# Mutations in a minibinder against a Pseudomonas protein

The target was the gamma-butyrobetaine hydroxylase-like N-terminal domain-containing protein from Pseudomonas.

Target sequence: MDAPSAVRNLRGQGELAVQWGETLQVVSHARLRGACPCSQCRAAALRGGIALVREGVRVERIALQGYGVQLVFSDGHDRGIYPWSYLRSLG

Starting minibinder sequence: GKTINVVVYPIPGSPKGKMWYLMIAYEDKDGNEVMPIRKISLKEGKEAIAFVLALKASGIDVRVRYDKKGRAHKFTITN

Backbone model:
Amino acid sequence: MDAPSAVRNLRGQGELAVQWGETLQVVSHARLRGACPCSQCRAAALRGGIALVREGVRVERIALQGYGVQLVFSDGHDRGIYPWSYLRSLG
Amino acid sequence: GKTINVVVYPIPGSPKGKMWYLMIAYEDKDGNEVMPIRKISLKEGKEAIAFVLALKASGIDVRVRYDKKGRAHKFTITN
Repeated sequence: MDAPSAVRNLRGQGELAVQWGETLQVVSHARLRGACPCSQCRAAALRGGIALVREGVRVERIALQGYGVQLVFSDGHDRGIYPWSYLRSLG
Repeated sequence: GKTINVVVYPIPGSPKGKMWYLMIAYEDKDGNEVMPIRKISLKEGKEAIAFVLALKASGIDVRVRYDKKGRAHKFTITN
């Protein structure tokens, strides 16, 4: 999966806008937090628990990786790296 | 001051590692984090790295991060 041409963190709206060629994807920060693919979040899901997603959680910073982005959340969670194909699938 | 983050990274699966991503992250006038991403050649990637390192040598505050192979690939430029 090729990278998007731009990622914009719309902090005031609590949304991430991702430009895939001519298609613009908009995903809420809460959706991103709830879909975090890190090992901790996956382990919690396997144990039948669901990680709490605080109302109003925000992506504070995007850290770029070549195959995707790491998202740093306002709740302190920063372990999730979202490969480009996964990010696009959250559509 | 405001920071600009520059990341150069080989595109996974690219033949012979000849294509890289150039990713630039900055904060726009509205406070949003904006990250254009472009595919570039290996030559352009090396030129971008050389340019940022020249800024550091000229006295601009540039923090360099190295990957596990000792290659400079992430740069934080502070005005």

All structures and binding effects described here were computed, and none was measured.

## Variant 1: E33Q

E33Q, in binder strand 3, was predicted to be neutral. Glutamine gave up the salt bridge to target R11 and the packing against target R11 and R61, but kept the backbone pairing with target N9 and the hydrogen bond to the backbone of target I62. The charge therefore appeared dispensable, and the starting design remained the incumbent.

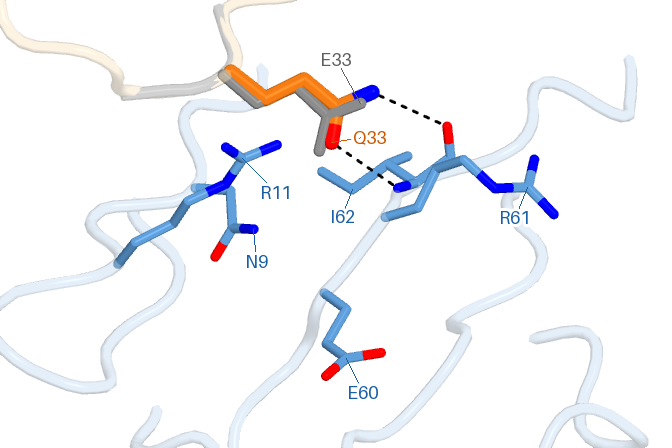
E33Q near target N9, R11, R61 and I62, with the old side chain in gray, the new one in orange and target residues in blue. Throughout, dashed lines are the polar contacts of just the one model drawn; the text counts only contacts that most of the models share.

## Variant 2: K39H

K39H, also in strand 3, produced no predicted change. The lysine's salt bridge to target D2 became a hydrogen bond from histidine, and binder Y21 gained a hydrogen bond to the same aspartate. These polar contacts may have compensated for the ion pair.

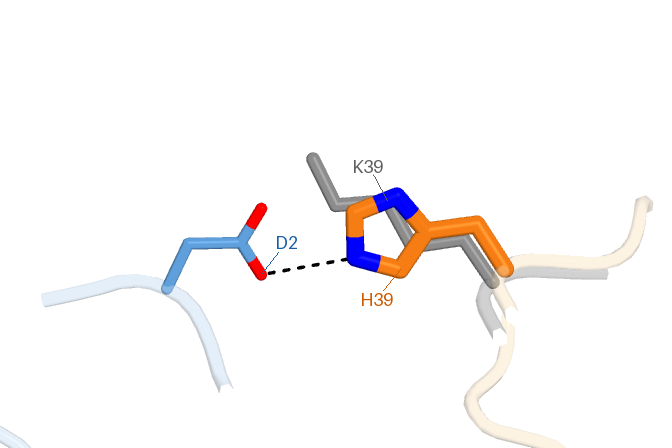
K39H beside target D2.

## Variant 3: I24F

The predicted effect of I24F in strand 2 was neutral. Neither isoleucine nor phenylalanine made a persistent contact with the target, so the larger ring had no evident way to contribute.

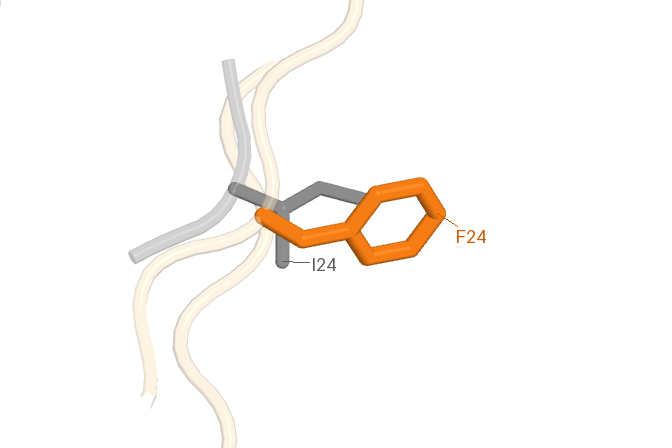
I24F, with no target residue near enough to be drawn.

## Variant 4: Y9Q

Y9Q in strand 1 brought neither a predicted gain nor a loss. Tyrosine had rested against target G66, whereas glutamine only grazed that loop at Q65 and G66. Binder P12 picked up contact with target G66 as binder M23 lost it, and binder E33 lost its packing with target R61. The aromatic ring seemed to have offered little net advantage.

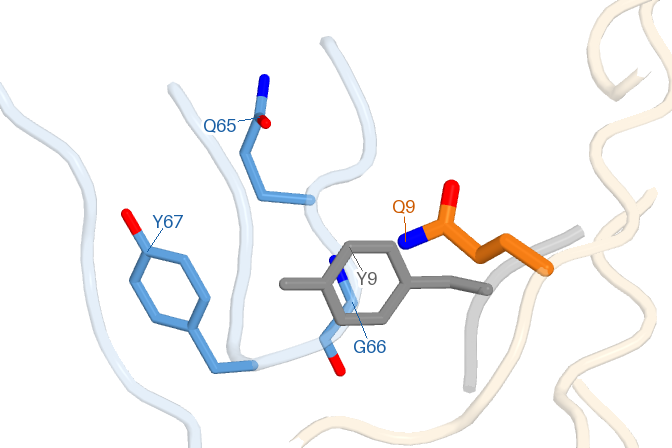
Y9Q beside target Q65, G66 and Y67.

## Variant 5: Y21I and K39R

Together, Y21I in strand 2 and K39R in strand 3 gave a predicted loss. Tyrosine had lain against target A3 and hydrogen-bonded to its backbone, but the shorter isoleucine, which lacks a hydroxyl, scarcely reached it. Arginine preserved the salt bridge to target D2. Y21I was thus the likelier cause, although neither mutation was tested alone.

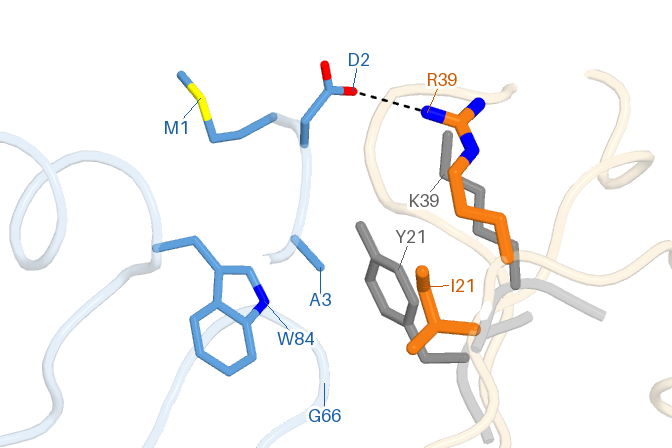
Y21I and K39R with target M1, D2, A3, G66 and W84.

## Variant 6: K74R

K74R in strand 5 was predicted to be neutral. Lysine had only brushed target L64 and Q65, while the longer arginine formed a hydrogen bond to the L64 backbone. Binder Y9 also gained a hydrogen bond to the backbone of target G66. The contacts did not explain why these additions brought no benefit.

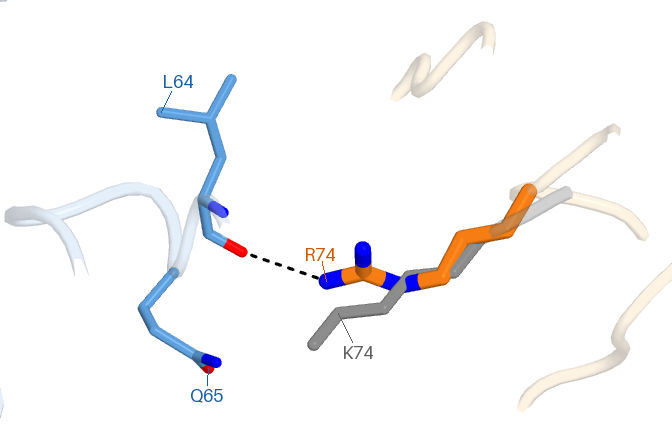
K74R near target L64 and Q65.

## Variant 7: Y9F and I37L

The predicted effect of combining Y9F with I37L was negative. Phenylalanine retained contact with target G66 and added target L64. In strand 3, leucine kept the backbone pairing with target S5 but left target P4 and W84 for L64. Elsewhere, binder P12 replaced M23 against target G66, and binder E33 lost its packing with target R61 and its hydrogen bond to target I62. Isoleucine's branching may have fitted the proline and tryptophan better, but the two mutations were not separated.

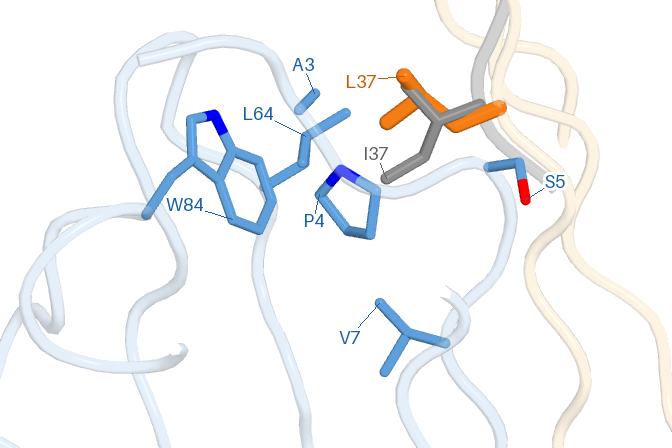
I37L among target P4, S5, L64 and W84.

## Variant 8: V7I

V7I in strand 1 left predicted binding essentially unchanged. Both side chains lay against target L64, and the extra carbon found no new partner. Binder M23 lost its contact with target G66 at no apparent cost.

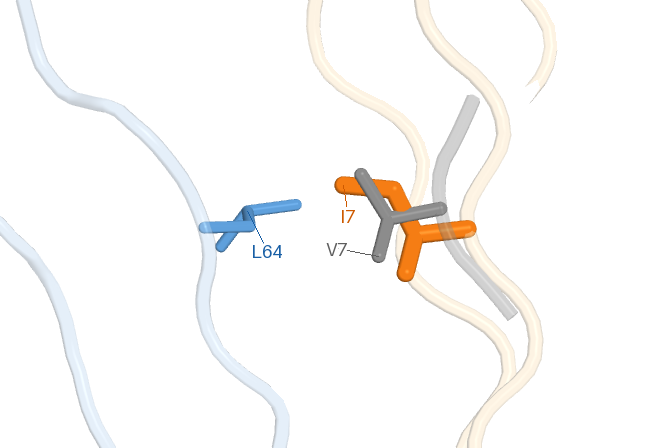
V7I beside target L64.

## Variant 9: I37S

I37S caused a large predicted loss. Serine maintained the backbone pairing with target S5 and hydrogen-bonded to the backbone of target P4, but the packing against target P4 and W84 disappeared. New hydrogen bonds from binder Y9 to target G66 and from binder K74 to target Q65 did not compensate. This single mutation suggested that the proline and tryptophan rings needed a substantial nonpolar partner.

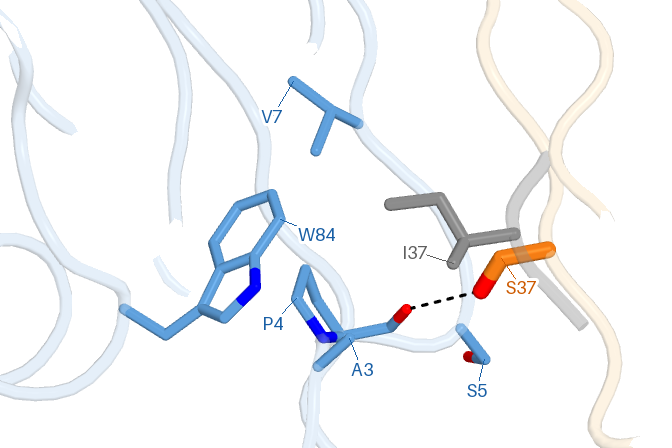
I37S among target A3, P4, S5, V7 and W84.

## Variant 10: I24M

I24M was predicted to be neutral. Like isoleucine and phenylalanine at this position, methionine formed no lasting contact with the target, consistent with a side chain lying outside the interface.

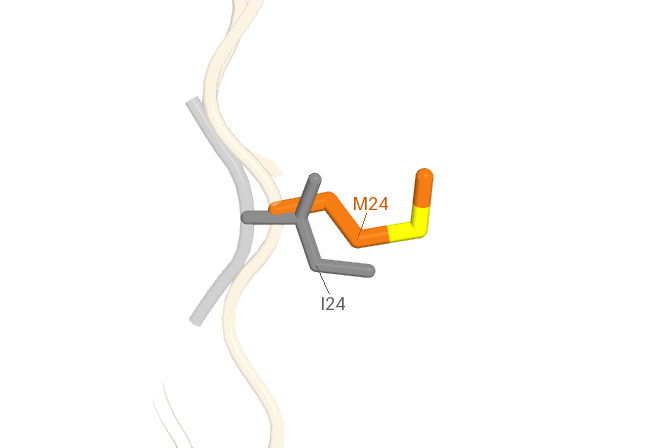
I24M, with no target residue close enough to appear.

## Variant 11: E33F

E33F had no appreciable predicted effect. Phenylalanine kept the backbone pairing with target N9 and lay against target N9 and I62. The glutamate's salt bridge to target R11 and hydrogen bond to target I62 were lost, as were the hydrogen bonds from binder G31 and N32 to target R11. As with E33Q, the backbone at this position seemed to matter more than the charge.

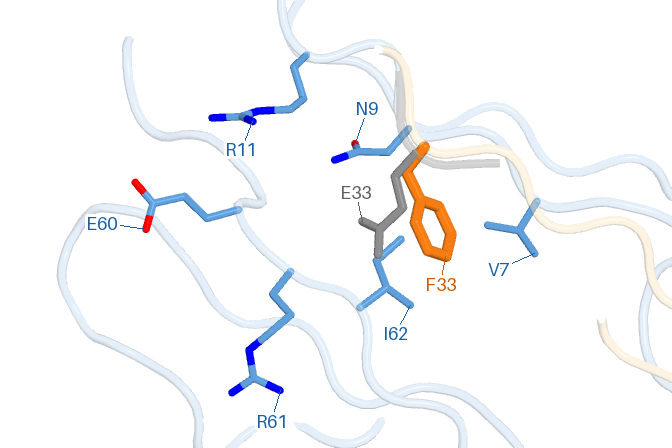
E33F near target N9, R11, R61 and I62.

## Variant 12: Y9R and I37A

Y9R paired with I37A was predicted to be strongly deleterious. The binder could not be placed reliably on the target, so its new contacts could not be assessed. Alanine was probably too small to cover target P4 and W84, in line with I37S, but replacing the tyrosine beside target G66 with a charged residue may also have contributed.

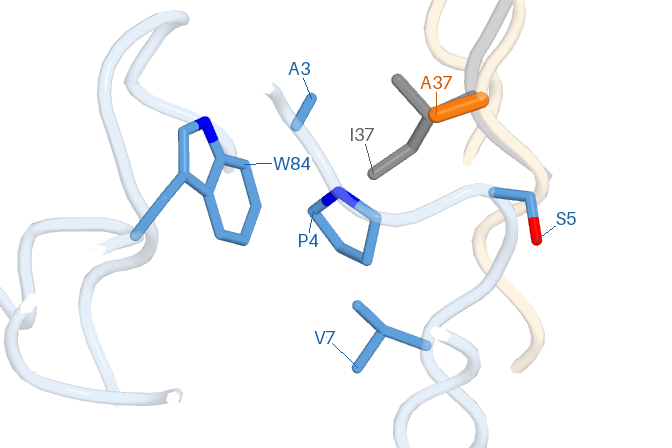
I37A with target A3, P4, S5, V7 and W84.

## Variant 13: Y9M

Y9M yielded a predicted gain and replaced the starting design as the incumbent. Methionine kept the tyrosine's contact with target G66 and also reached target L64, while binder M23 lost contact with G66. A flexible, nonpolar chain plausibly suited the leucine better than tyrosine or glutamine had. Phenylalanine had also reached target L64, but any benefit could have been masked by the accompanying I37L.

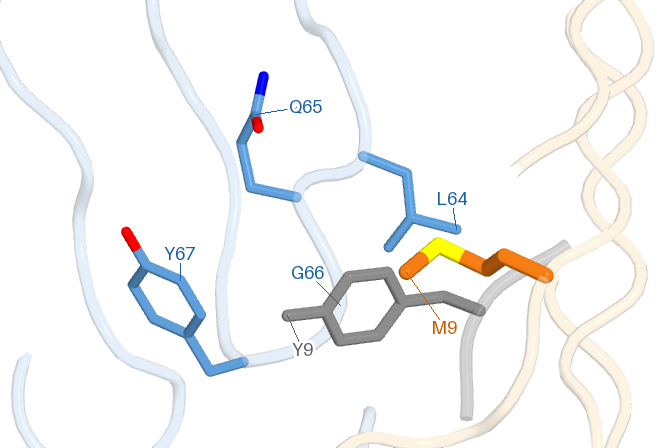
Y9M beside target L64, Q65, G66 and Y67.

## Variant 14: G70N

Added to the Y9M incumbent, G70N was predicted to be neutral. The loop glycine had made no regular contact with the target, whereas asparagine hydrogen-bonded to target Q65. Such a bond may have done little more than replace bonds to water, and the mutation was not retained.

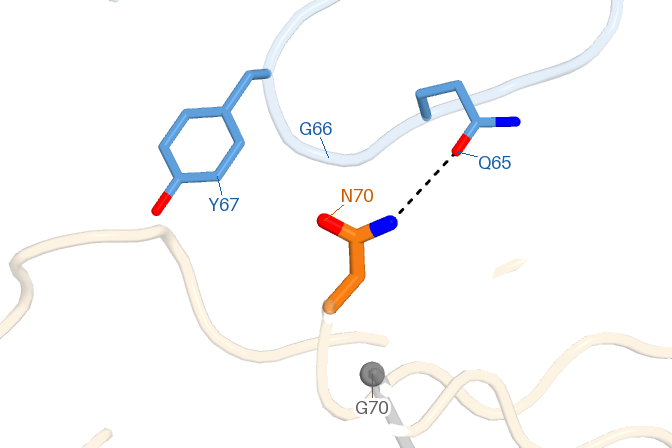
G70N near target Q65, G66 and Y67.

## Variant 15: Y21I and M23F

Combining Y21I and M23F in strand 2 led to a large predicted loss. Tyrosine had packed against target A3 and G66, whereas isoleucine made only marginal contact with target A3 and L64. Phenylalanine still met target L64, but binder E33 lost its contacts with target R61 and I62. Y21I had now featured in two unfavorable pairs, which suggested a role for the tyrosine, although the bulky ring at position 23 might also have disturbed the fit.

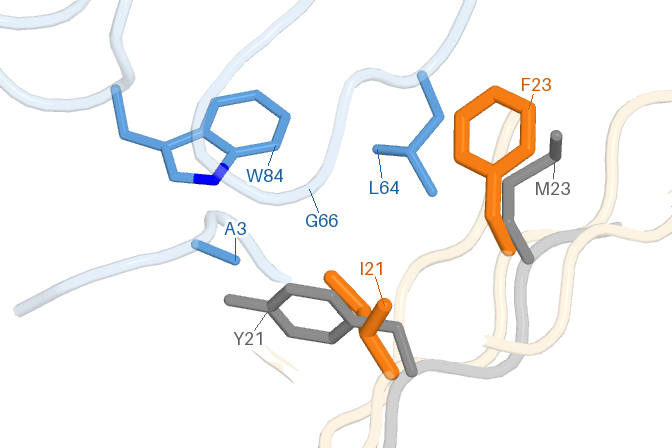
Y21I and M23F with target A3, L64, G66 and W84.

## Variant 16: A25K

The predicted effect of A25K in strand 2 was positive, and it joined Y9M in the incumbent. Alanine had made no sustained contact with the target, while lysine hydrogen-bonded to the backbone of target I62. Binder E33 also gained packing against target N9. The long side chain probably helped by carrying a donor to a backbone carbonyl beyond the reach of a short residue.

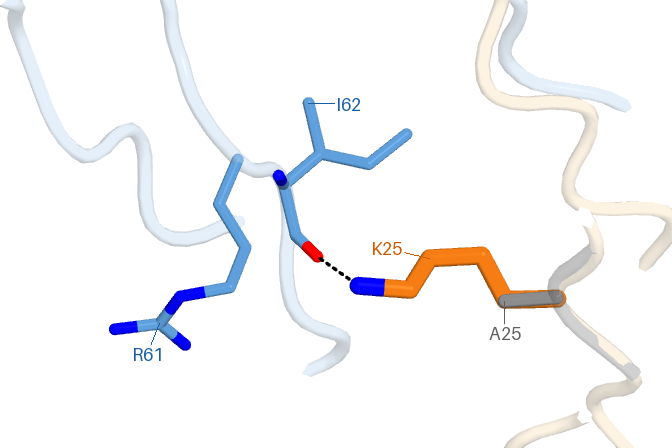
A25K beside target R61 and I62.

## Variant 17: M23A and K74R

M23A and K74R were jointly predicted to be beneficial, and both were carried forward. Alanine preserved contact with target L64. Arginine hydrogen-bonded to target Q65 and the L64 backbone, where the incumbent's lysine had made no stable contact. New packing also appeared between binder M9 and target Q65, binder P12 and target Y67, and binder Y21 and target L64.

A smaller residue at position 23 may have let this stretch of the target settle closer to the binder. K74R alone had been neutral, but in a different background, so the gain could not be assigned to either mutation.

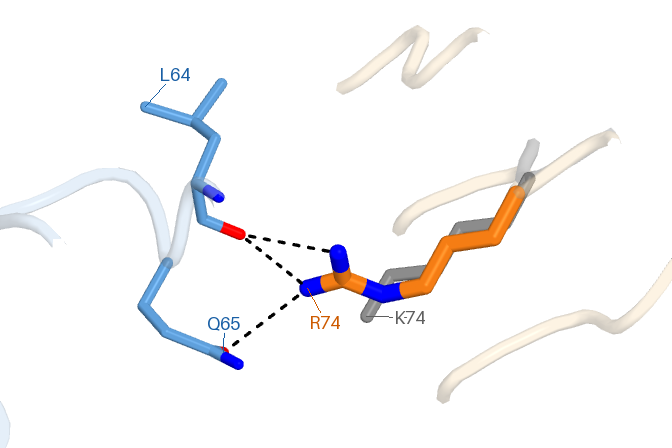
K74R beside target L64 and Q65.

## Variant 18: E33P

E33P had a strongly negative predicted effect, and no dependable binding arrangement emerged. Glutamate had paired with the backbone of target N9 and also engaged target R11, R61 and I62. Proline lacks the amide hydrogen used in strand pairing and fits poorly within a β-strand. Since glutamine and phenylalanine had kept the pairing and been tolerated, disruption of the backbone was the most plausible explanation.

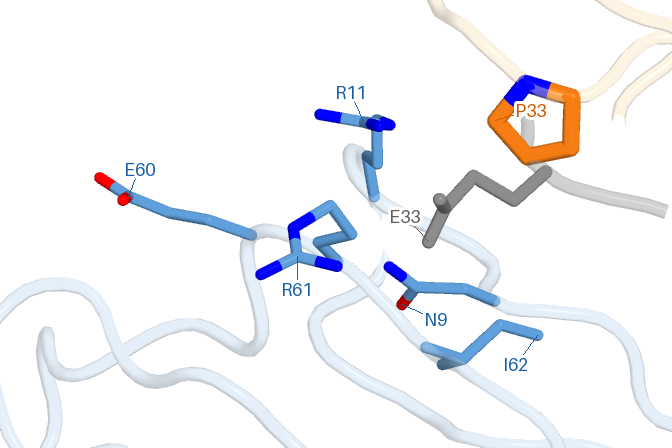
E33P superimposed on the earlier design's pose, with target N9, R11, E60, R61 and I62.

## Variant 19: Y21F and N32Y

Y21F with N32Y produced a large predicted loss, leaving the incumbent in place. Phenylalanine kept the packing against target A3, L64 and G66 but lacked the hydroxyl that had bonded to the A3 backbone. In strand 3, the new tyrosine still met target L10 but lost the asparagine's hydrogen bond to the backbone of target R11. Binder M9 also lost packing with target Q65, as did binder E33 with target N9 and R11. Either missing hydrogen bond could have mattered, and their effects were not resolved.

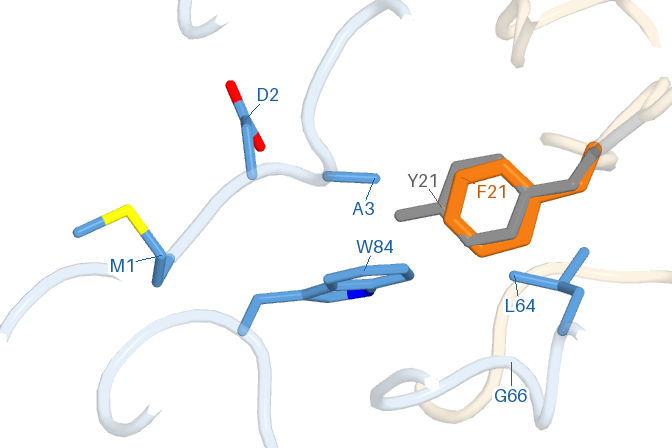
Y21F among target D2, A3, L64, G66 and W84.

## Final design and target preferences

The best design overall was variant 17, which carried Y9M, M23A, A25K and K74R. It showed a large predicted gain over the start, and its interface was modelled with confidence.

Final sequence: GKTINVVVMPIPGSPKGKMWYLAIKYEDKDGNEVMPIRKISLKEGKEAIAFVLALKASGIDVRVRYDKKGRAHRFTITN

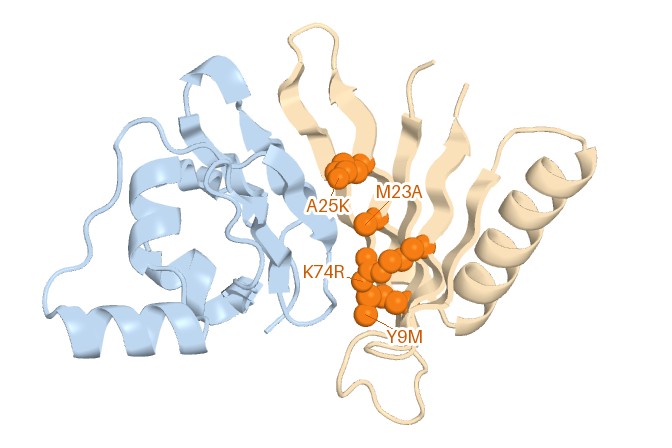
The final complex, with the target in pale blue, the binder in pale orange and side chains that differ from the start as orange spheres.

The predictions favored a binder whose strand 3 paired with the target backbone, through binder positions 33, 35 and 37 opposite target N9, V7 and S5. Position 33 accepted glutamate, glutamine or phenylalanine. Position 37 fared best with isoleucine, which covered target P4 and W84.

Around target L64 and the following loop, the preferred binder surface was largely nonpolar: valine or isoleucine at 7, methionine at 9, the unvaried M35, and alanine at 23 when accompanied by arginine at 74. Side chains that reached the target backbone completed the interface, namely binder Y21, K25, N32 and R74, though only K25 was shown to give a predicted gain on its own. The salt bridges from binder positions 33 and 39 were replaceable, and the mutations tried at 24 and 70 made little difference.

The predictions argued against proline in the pairing strand and a small polar residue at 37. Paired mutations also cautioned against alanine or leucine at 37, removal of the tyrosine at 21, and aromatic rings at 23 or 32. Added hydrogen bonds did not reliably improve predicted binding, and they did not make up for leaving target P4 and W84 uncovered.